Fitting a nanobody to a helical site on a Rhodocyclales GTP-binding protein

A helix that mixes oily and charged side chains poses a chemical problem. Its leucines and alanines offer surface to bury, but the acidic, basic and amide groups beside them give up water at a cost. Our target, a GTP-binding protein from Rhodocyclales, presents such a site, and the binder is a nanobody of 116 residues. Every structure and binding outcome described here is computed, and none is measured.

The target sequence, possibly one domain of the protein: MFPEYRDLISELKTTDRYFQTLFDKHNTLDQRIKNMESRLEPGTPDEIEVLKKKKLSIKDELYALLQKISLSRAKL

The starting nanobody: QLQLVESGGGLVQAGGSLRLSCTASGSTGGMGWFRQGPGKEREFVAYISSNGGSTYYADSVKGRFTISRDNAKNTLYLQMNSLKSEDTAVYYCAALLPKPPTKVVWGKGTRVTVSS

Predicted complex (target, then binder):
């Protein structure tokens, strides 16, 4: 996820609580979708699609946050 | 080469309002406003994502300032309400290039003075 921000992601996972919360939520949804697709957890196709949309929305927010932090750290 | 031009700065009384604009010469990624007060380091004010879906504000301006953008006009706005003397600064527009490598482009700034 976002290879251009790999170093920043590694830092923020341990230093920024809001980022950590979003990152953990993304991973929880990812695992739950995998469990439902493999039938380890019950789920209809519609329920899986709702979770996939939520996961994508969180990914978009993570990207915006990474860009904002990068911009805030930029120097002249 | 992407260029950013700010406008709308000026002198305003405390409690007043002012709207800043920043016109980009082309498409941008996320955009933001920064400010530098007398004798201070440049500080973050507000950020808006490329599609406008995400916004972030510094605590000192939350509830008073609103960032927005009009992508058809390549223009970023900052609506500043309930202005305080502490808001006196040069305000800079900044943009990320739309594609990697991620680079920041800065405007020249526009001066805002809030009188008591």
């Amino acid at each position: 996820m976002f290879p251009e921000y790999r170093d920043l992601i590694s830092e923020l996972k341990t230093t920024d609580r809001y980022f950590q919360t979003l990152f953990d939520k993304h991973n929880t949804l990812d695992q739950r979708i995998k469990n439902m697709e493999s039938r380890l957890e019950p789920g209809t196709p519609d329920e899986i699609e709702v979770l996939k949309k939520k996961k994508l929305s969180i990914k978009d927010e993570l990207y915006a946050l990474l860009q904002k932090i990068s911009l805030s750290r930029a120097k002249l | 080469q992407l260029q950013l031009v700010e406008s709308g700065g000026g002198l305003v009384q405390a409690g007043g309002s002012l709207r800043l604009s920043c016109t980009a010469s082309g498409s941008t990624g996320g955009m933001g406003w920064f400010r530098q007060g007398p004798g201070k380091e440049r500080e973050f004010v507000a950020y808006i994502s490329s599609n406008g879906g995400s916004t972030y504000y510094a605590d000192s301006v939350k509830g008073r300032f609103t960032i927005s953008r009009d992508n058809a006009k390549n223009t970023l706005y900052l609506q500043m309400n309930s202005l305080k003397s502490e808001d006196t600064a040069v305000y800079y527009c900044a943009a990320l290039l739309p594609k990697p490598p991620t680079k920041v482009v800065w405007g020249k700034g526009t001066r805002v003075t809030v009188s008591s």

Residues are numbered sequentially along each chain, without an antibody numbering scheme. Each candidate makes one substitution in the running best, which at first is the starting nanobody.

Candidate 1. Binder Tyr56 rests against the target's Ala64, Leu65 and Lys68. True or false: compared with the running best, Tyr56 to Leu changes predicted binding very little? Result: false; predicted binding deteriorates. The nanobody can no longer be placed on the target with confidence. Leucine is hydrophobic but may lack the reach and flat face of a ring, and Tyr56 stays.

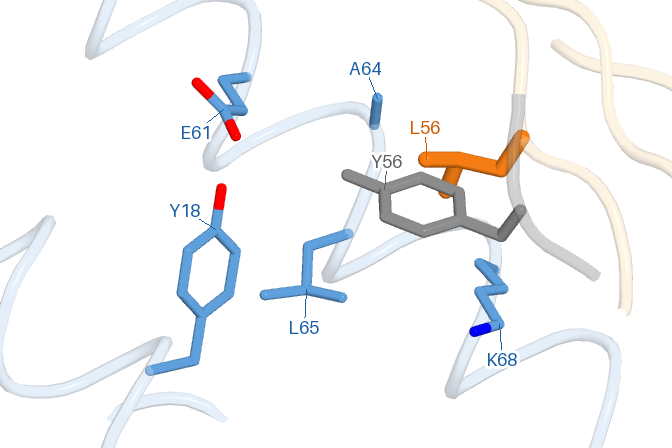
Tyr56 to Leu, with the old side chain gray, the new one orange, and target Tyr18, Glu61, Ala64, Leu65 and Lys68 blue. Dashes in these pictures mark polar contacts in a single prediction; the text counts only contacts that most of the models share.

Candidate 2. Binder Gly29 has no lasting contact with the target. What's the verdict on Gly29 to Asn? Result: neutral, with computed binding about the same. Asn29 forms hydrogen bonds to target Tyr63 and Gln67, but these may only repay the loss of bonds to water. The substitution is not kept.

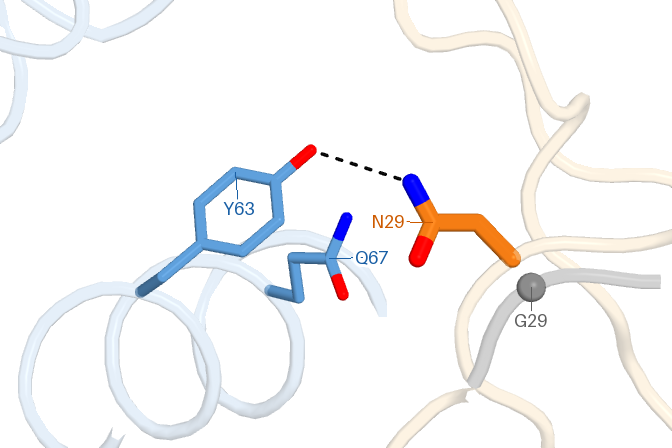
Gly29 to Asn, shown with target Tyr63 and Gln67.

Candidate 3. Binder Pro100 just grazes target Glu4. How is the thermodynamic favourability of binding affected by Pro100 to Asn? Result: it is predicted to be essentially unaffected. Asn100 finds no consistent partner, and there is probably little contact here to lose. Pro100 remains.

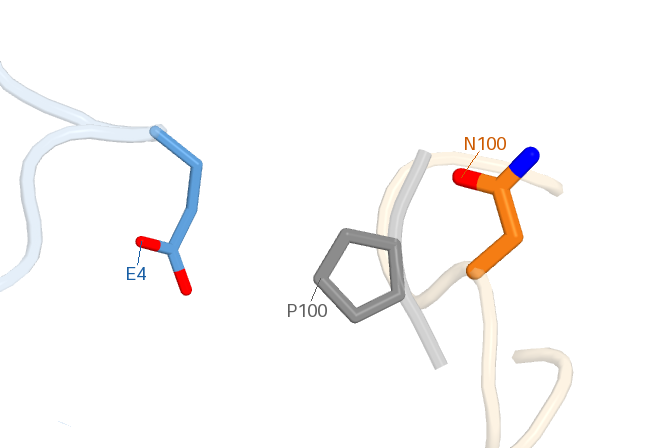
Pro100 to Asn, shown with target Glu4.

Candidate 4. Binder Val104 lies against target Leu71 and Ala74. If you tried Val104 to Ala, what would you anticipate? Result: a predicted improvement, making this the running best. Ala104 only brushes those residues, but the neighbouring binder loop gains contacts. Its Pro101 makes a backbone hydrogen bond to target Tyr5 and meets Gln67, while its Thr102 meets target Glu4. Removing valine may let this loop settle closer.

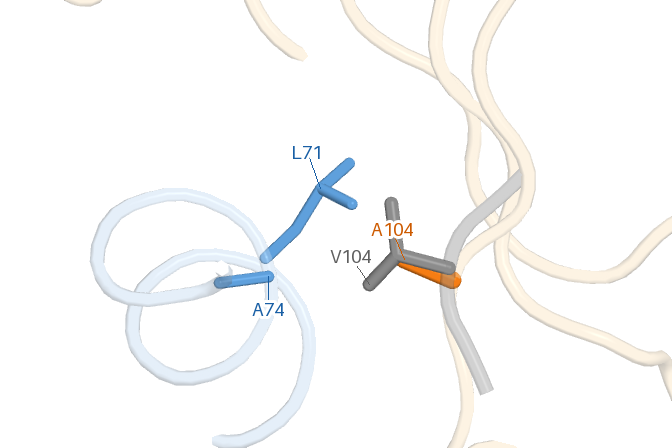
Val104 to Ala, beside target Leu71 and Ala74.

Candidate 5. Binder Gly30 makes glancing contact with target Gln67. Can you tell how binding shifts, if at all, with Gly30 to Ala? Result: predicted binding shifts sharply downward, and no reliable bound arrangement emerges. There may be no room for a methyl group, or the backbone may need a shape that only glycine adopts easily. Gly30 stays.

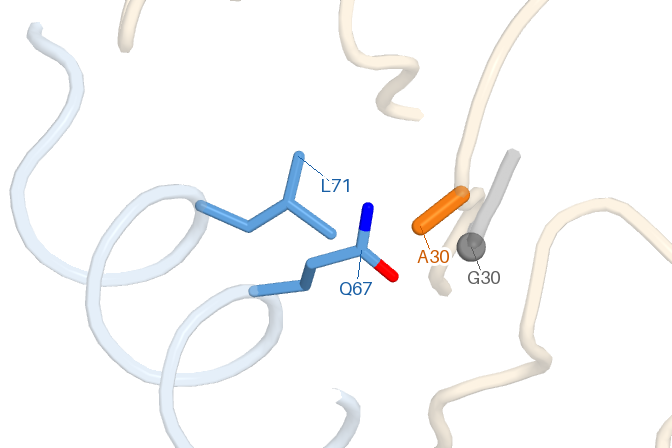
Gly30 to Ala, shown with target Gln67 and Leu71.

Candidate 6. In the running best, Tyr56 hydrogen-bonds to target Glu61 and leans on Leu65 and Lys68. True or false: Tyr56 to Phe changes predicted binding very little? Result: false; predicted binding improves, and Phe56 is carried forward. The ring covers target Glu61, Ala64, Leu65 and Lys68. Binder Tyr47 also gains contact with Ala64, although binder Pro101 leaves Gln67. Seating the ring well seems to be worth more than the hydroxyl's hydrogen bond.

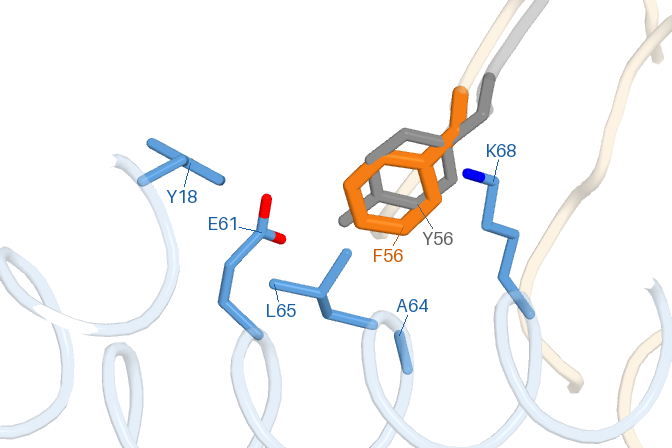
Tyr56 to Phe, among target Tyr18, Glu61, Ala64, Leu65 and Lys68.

Candidate 7. Binder Phe56 now spans target Glu61, Ala64, Leu65 and Lys68. What's the verdict on Phe56 to Asp? Result: strongly unfavourable, with much weaker predicted binding and no dependable placement of the nanobody. A short, charged side chain probably cannot cover this nonpolar patch, and Glu61 may repel it despite the nearby Lys68. Phe56 stays.

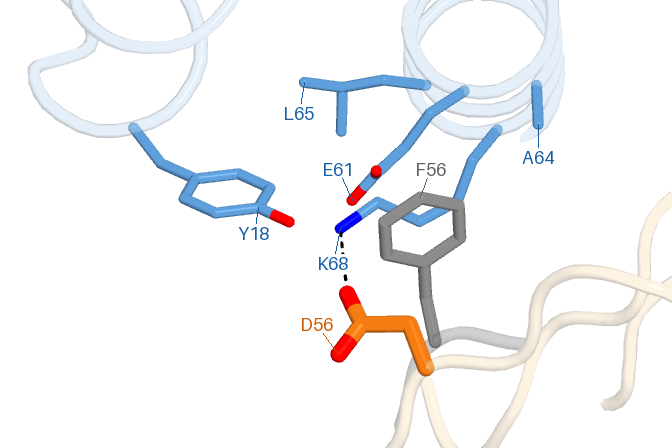
Phe56 to Asp, shown with target Tyr18, Glu61, Ala64, Leu65 and Lys68.

Candidate 8. Binder Tyr47 lies along target Ala64, Gln67, Lys68 and Leu71, with a hydrogen bond to Gln67. How is the favourability of binding affected by Tyr47 to Trp? Result: its computed favourability goes down steeply, so the substitution is dropped. Trp47 still meets Gln67, Lys68 and Leu71, but loses Ala64 and the hydrogen bond. Binder Ser54 also loses its bond to target Glu61, and binder Ala94 parts from Leu71. The larger ring may wedge the surfaces apart.

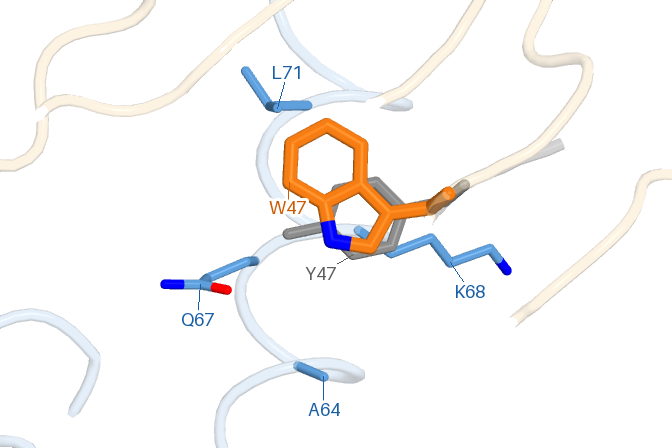
Tyr47 to Trp, beside target Ala64, Gln67, Lys68 and Leu71.

Candidate 9. Binder Ala104 now only skims target Leu71. What would you anticipate from Ala104 to Phe? Result: essentially no change in predicted binding, so Ala104 remains. Phe104 presses against target Leu71 and Ala74, yet the added contact brings no benefit. Since a large ring is tolerated, size alone is unlikely to explain why valine fares worse than alanine.

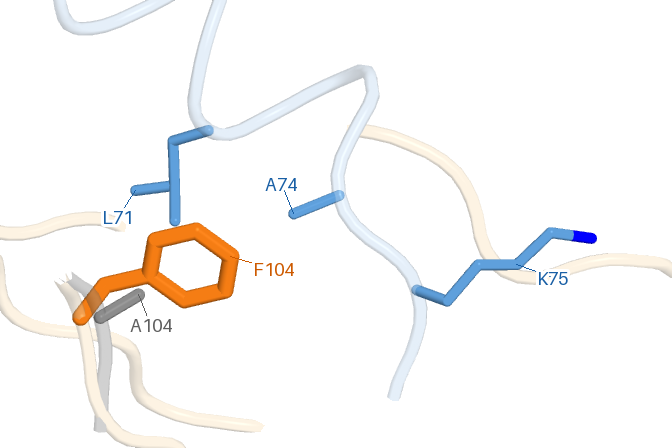
Ala104 to Phe, shown with target Leu71, Ala74 and Lys75.

Candidate 10. Binder Tyr47 still contacts target Ala64, Gln67, Lys68 and Leu71, and hydrogen-bonds to Gln67. How does binding shift, if at all, with Tyr47 to Phe? Result: modelled binding shifts upward, and Phe47 joins the running best. The ring keeps its packing partners without the hydrogen bond. Gln67 now bonds to the backbone of binder Gly30, and binder Pro101 settles against target Tyr63 and Gln67. Removing the hydroxyl may free Gln67 for a better arrangement.

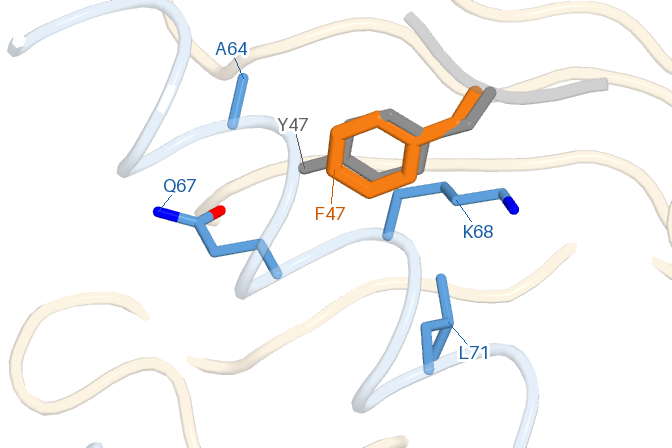
Tyr47 to Phe, beside target Ala64, Gln67, Lys68 and Leu71.

Candidate 11. Binder Ala104 lightly touches target Leu71 and Ala74. True or false: Ala104 to Asp changes predicted binding very little? Result: false; predicted binding improves, and Asp104 is kept. It touches the same residues just as lightly, while binder Pro101 loses its packing against target Tyr63 and Gln67. These contacts do not explain the gain. Possibly the position is exposed enough to suit a side chain that stays in water.

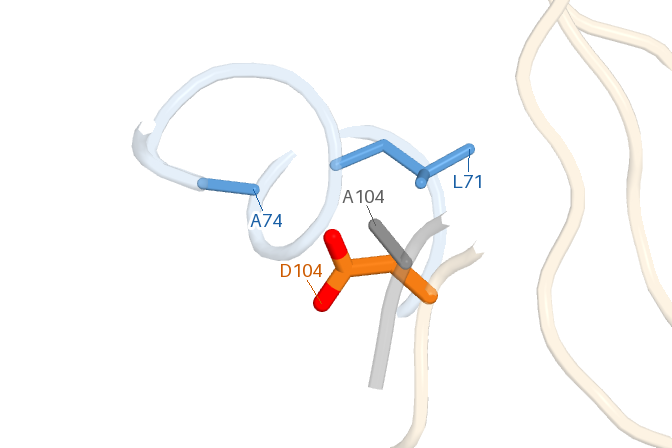
Ala104 to Asp, shown with target Leu71 and Ala74.

Candidate 12. Binder Phe47 sits against target Ala64, Gln67, Lys68 and Leu71. With Asp104 now in the binder, what's the verdict on Phe47 to Tyr? Result: unfavourable, with far weaker predicted binding. The ring keeps its partners and regains the hydrogen bond to Gln67. However, binder Pro101 loses its backbone bond to target Tyr5, and binder Thr102 leaves target Glu4 and Tyr5. Accommodating the hydroxyl appears to cost contacts elsewhere, and Phe47 stays.

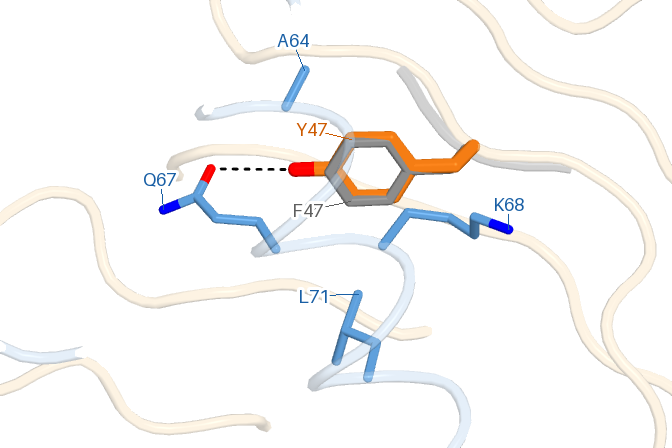
Phe47 to Tyr, beside target Ala64, Gln67, Lys68 and Leu71.

Candidate 13. Binder Ser49 scarcely reaches target Ala64. How is the thermodynamic favourability of binding affected by Ser49 to Arg? Result: it is predicted to fall greatly, so Ser49 remains. Arg49 contacts target Asp60 and Ala64, forming a salt bridge with Asp60, and binder Tyr92 gains target Leu76. Meanwhile, binder Ser54 and Pro101 lose their hydrogen bonds to target Glu61 and Tyr5, and binder Phe56 leaves target Lys68. Making room for arginine probably disturbs more than the salt bridge repays.

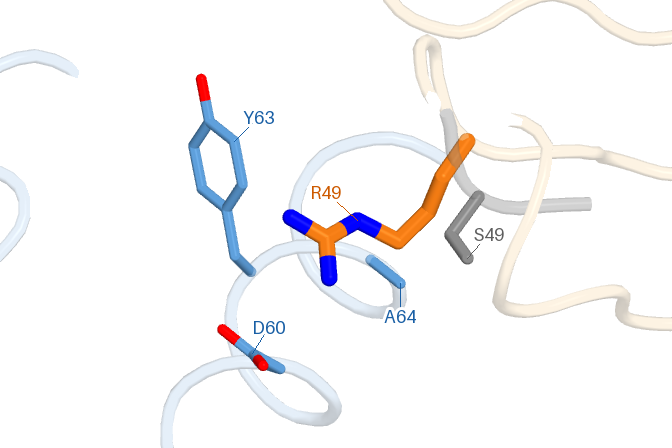
Ser49 to Arg, shown with target Asp60, Tyr63 and Ala64.

Candidate 14. Binder Phe56 covers target Glu61, Ala64, Leu65 and Lys68. If you tried Phe56 to Tyr in the present running best, what would you anticipate? Result: a decline in computed binding, so Phe56 is retained. Tyr56 trades packing against Glu61 for a hydrogen bond and keeps the other partners, while binder Pro101 loses its backbone bond to target Tyr5. As in candidate 6, the plain ring seems to allow a better overall fit.

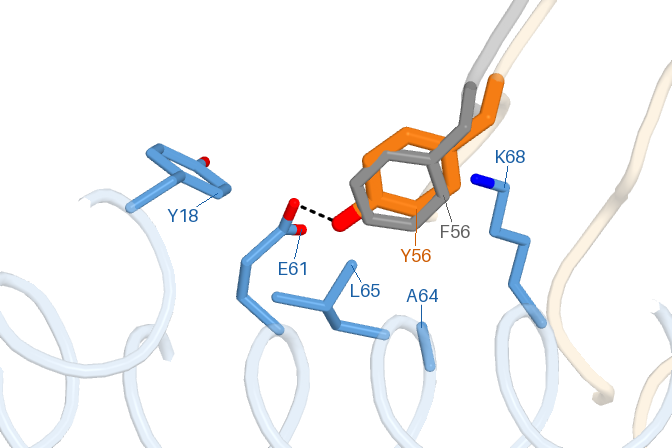
Phe56 to Tyr, among target Tyr18, Glu61, Ala64, Leu65 and Lys68.

Candidate 15. Binder Phe47 rests on target Ala64, Gln67, Lys68 and Leu71. Can you tell how binding shifts, if at all, with Phe47 to Glu? Result: predicted binding shifts far downward, and the bound arrangement becomes uncertain. Glutamate could in principle pair with Lys68, but it probably sacrifices the ring's packing and puts a charge against nonpolar surface. Phe47 stays.

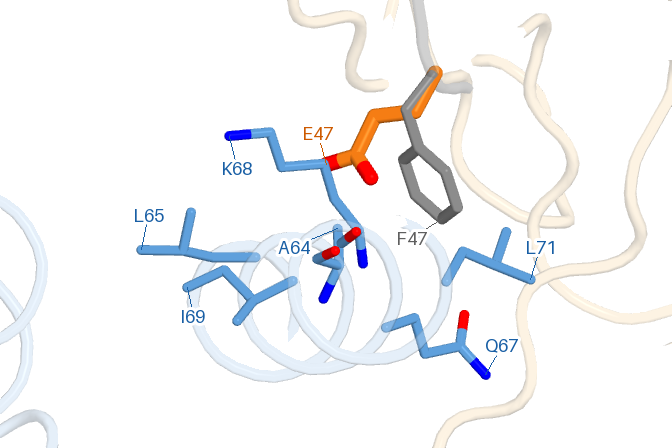
Phe47 to Glu, laid onto the earlier design's pose, with target Ala64, Leu65, Gln67, Lys68, Ile69 and Leu71.

Candidate 16. Binder Asp104 makes only faint contact with target Leu71 and Ala74. True or false: Asp104 to Val changes predicted binding very little? Result: false; predicted binding deteriorates greatly, and Asp104 remains. Val104 sits more fully against both residues, so the contacts do not account for the loss. Valine is the only residue tried here that branches right next to the backbone, which may constrain the adjoining loop.

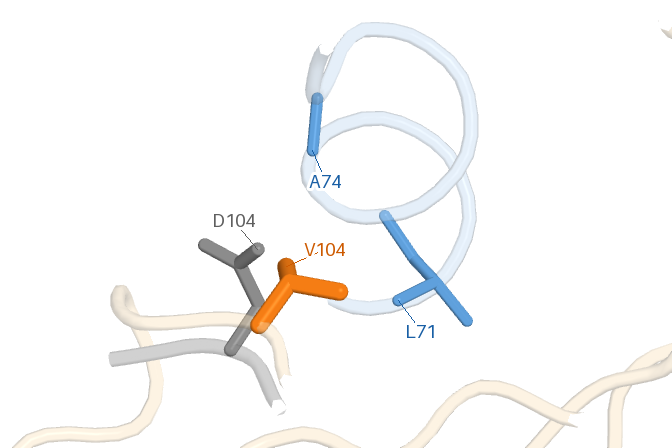
Asp104 to Val, beside target Leu71 and Ala74.

Candidate 17. Binder Ser54 hydrogen-bonds to target Glu61. What's the verdict on Ser54 to Thr? Result: neutral, with expected binding about unchanged. Thr54 gives up the hydrogen bond and nestles against target Glu61 and Ala64, apparently an even exchange. Ser54 is retained.

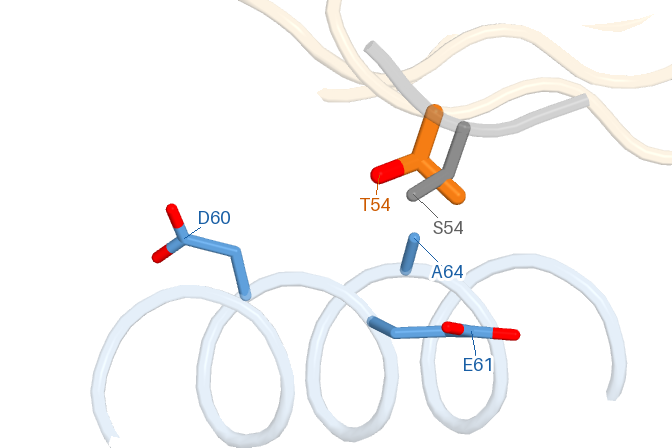
Ser54 to Thr, shown with target Asp60, Glu61 and Ala64.

The overall best is candidate 11, which differs from the start by Tyr47 to Phe, Tyr56 to Phe and Val104 to Asp. It is predicted to bind far better than the starting nanobody, with moderate confidence in the modelled interface.

Its sequence: QLQLVESGGGLVQAGGSLRLSCTASGSTGGMGWFRQGPGKEREFVAFISSNGGSTFYADSVKGRFTISRDNAKNTLYLQMNSLKSEDTAVYYCAALLPKPPTKDVWGKGTRVTVSS

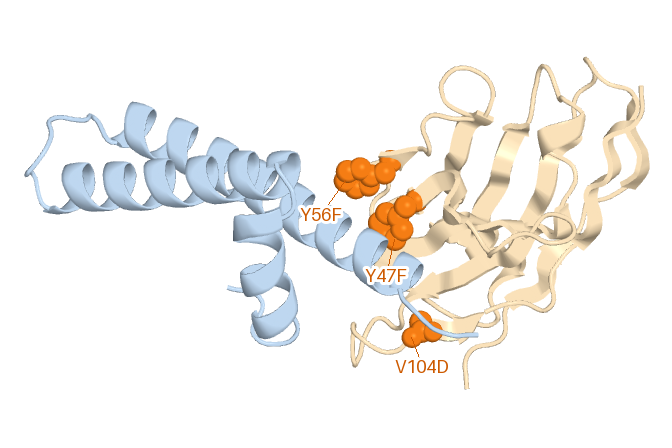
The final complex, with the target pale blue, the binder pale orange, and the side chains that differ from the start as orange spheres.

What does this target want from a binder? The predictions favour plain aromatic rings at binder positions 47 and 56, covering the target helix from Glu61 to Leu71. Phenylalanine outperforms tyrosine at both, even though tyrosine offers a hydrogen bond. Around these rings, binder Phe44 meets target Lys68, and binder Phe34, Ala94 and Leu96 gather on target Leu71. Farther out, binder Arg42 and Trp106 hold target Ala74 and Leu76, while binder Pro101 and Thr102 reach target Glu4 and Tyr5. These supporting roles are inferred from the model, since none is tested by substitution.

Elsewhere in the binder, the predictions favour aspartate at 104, glycine at 30 and the small serine at 49, and they accept serine or threonine at 54. They argue against an acidic residue in place of either ring, leucine at 56, tryptophan at 47, arginine at 49 and valine at 104. Above all, they favour preserving the fit of the whole interface over adding a hydrogen bond or salt bridge at its expense.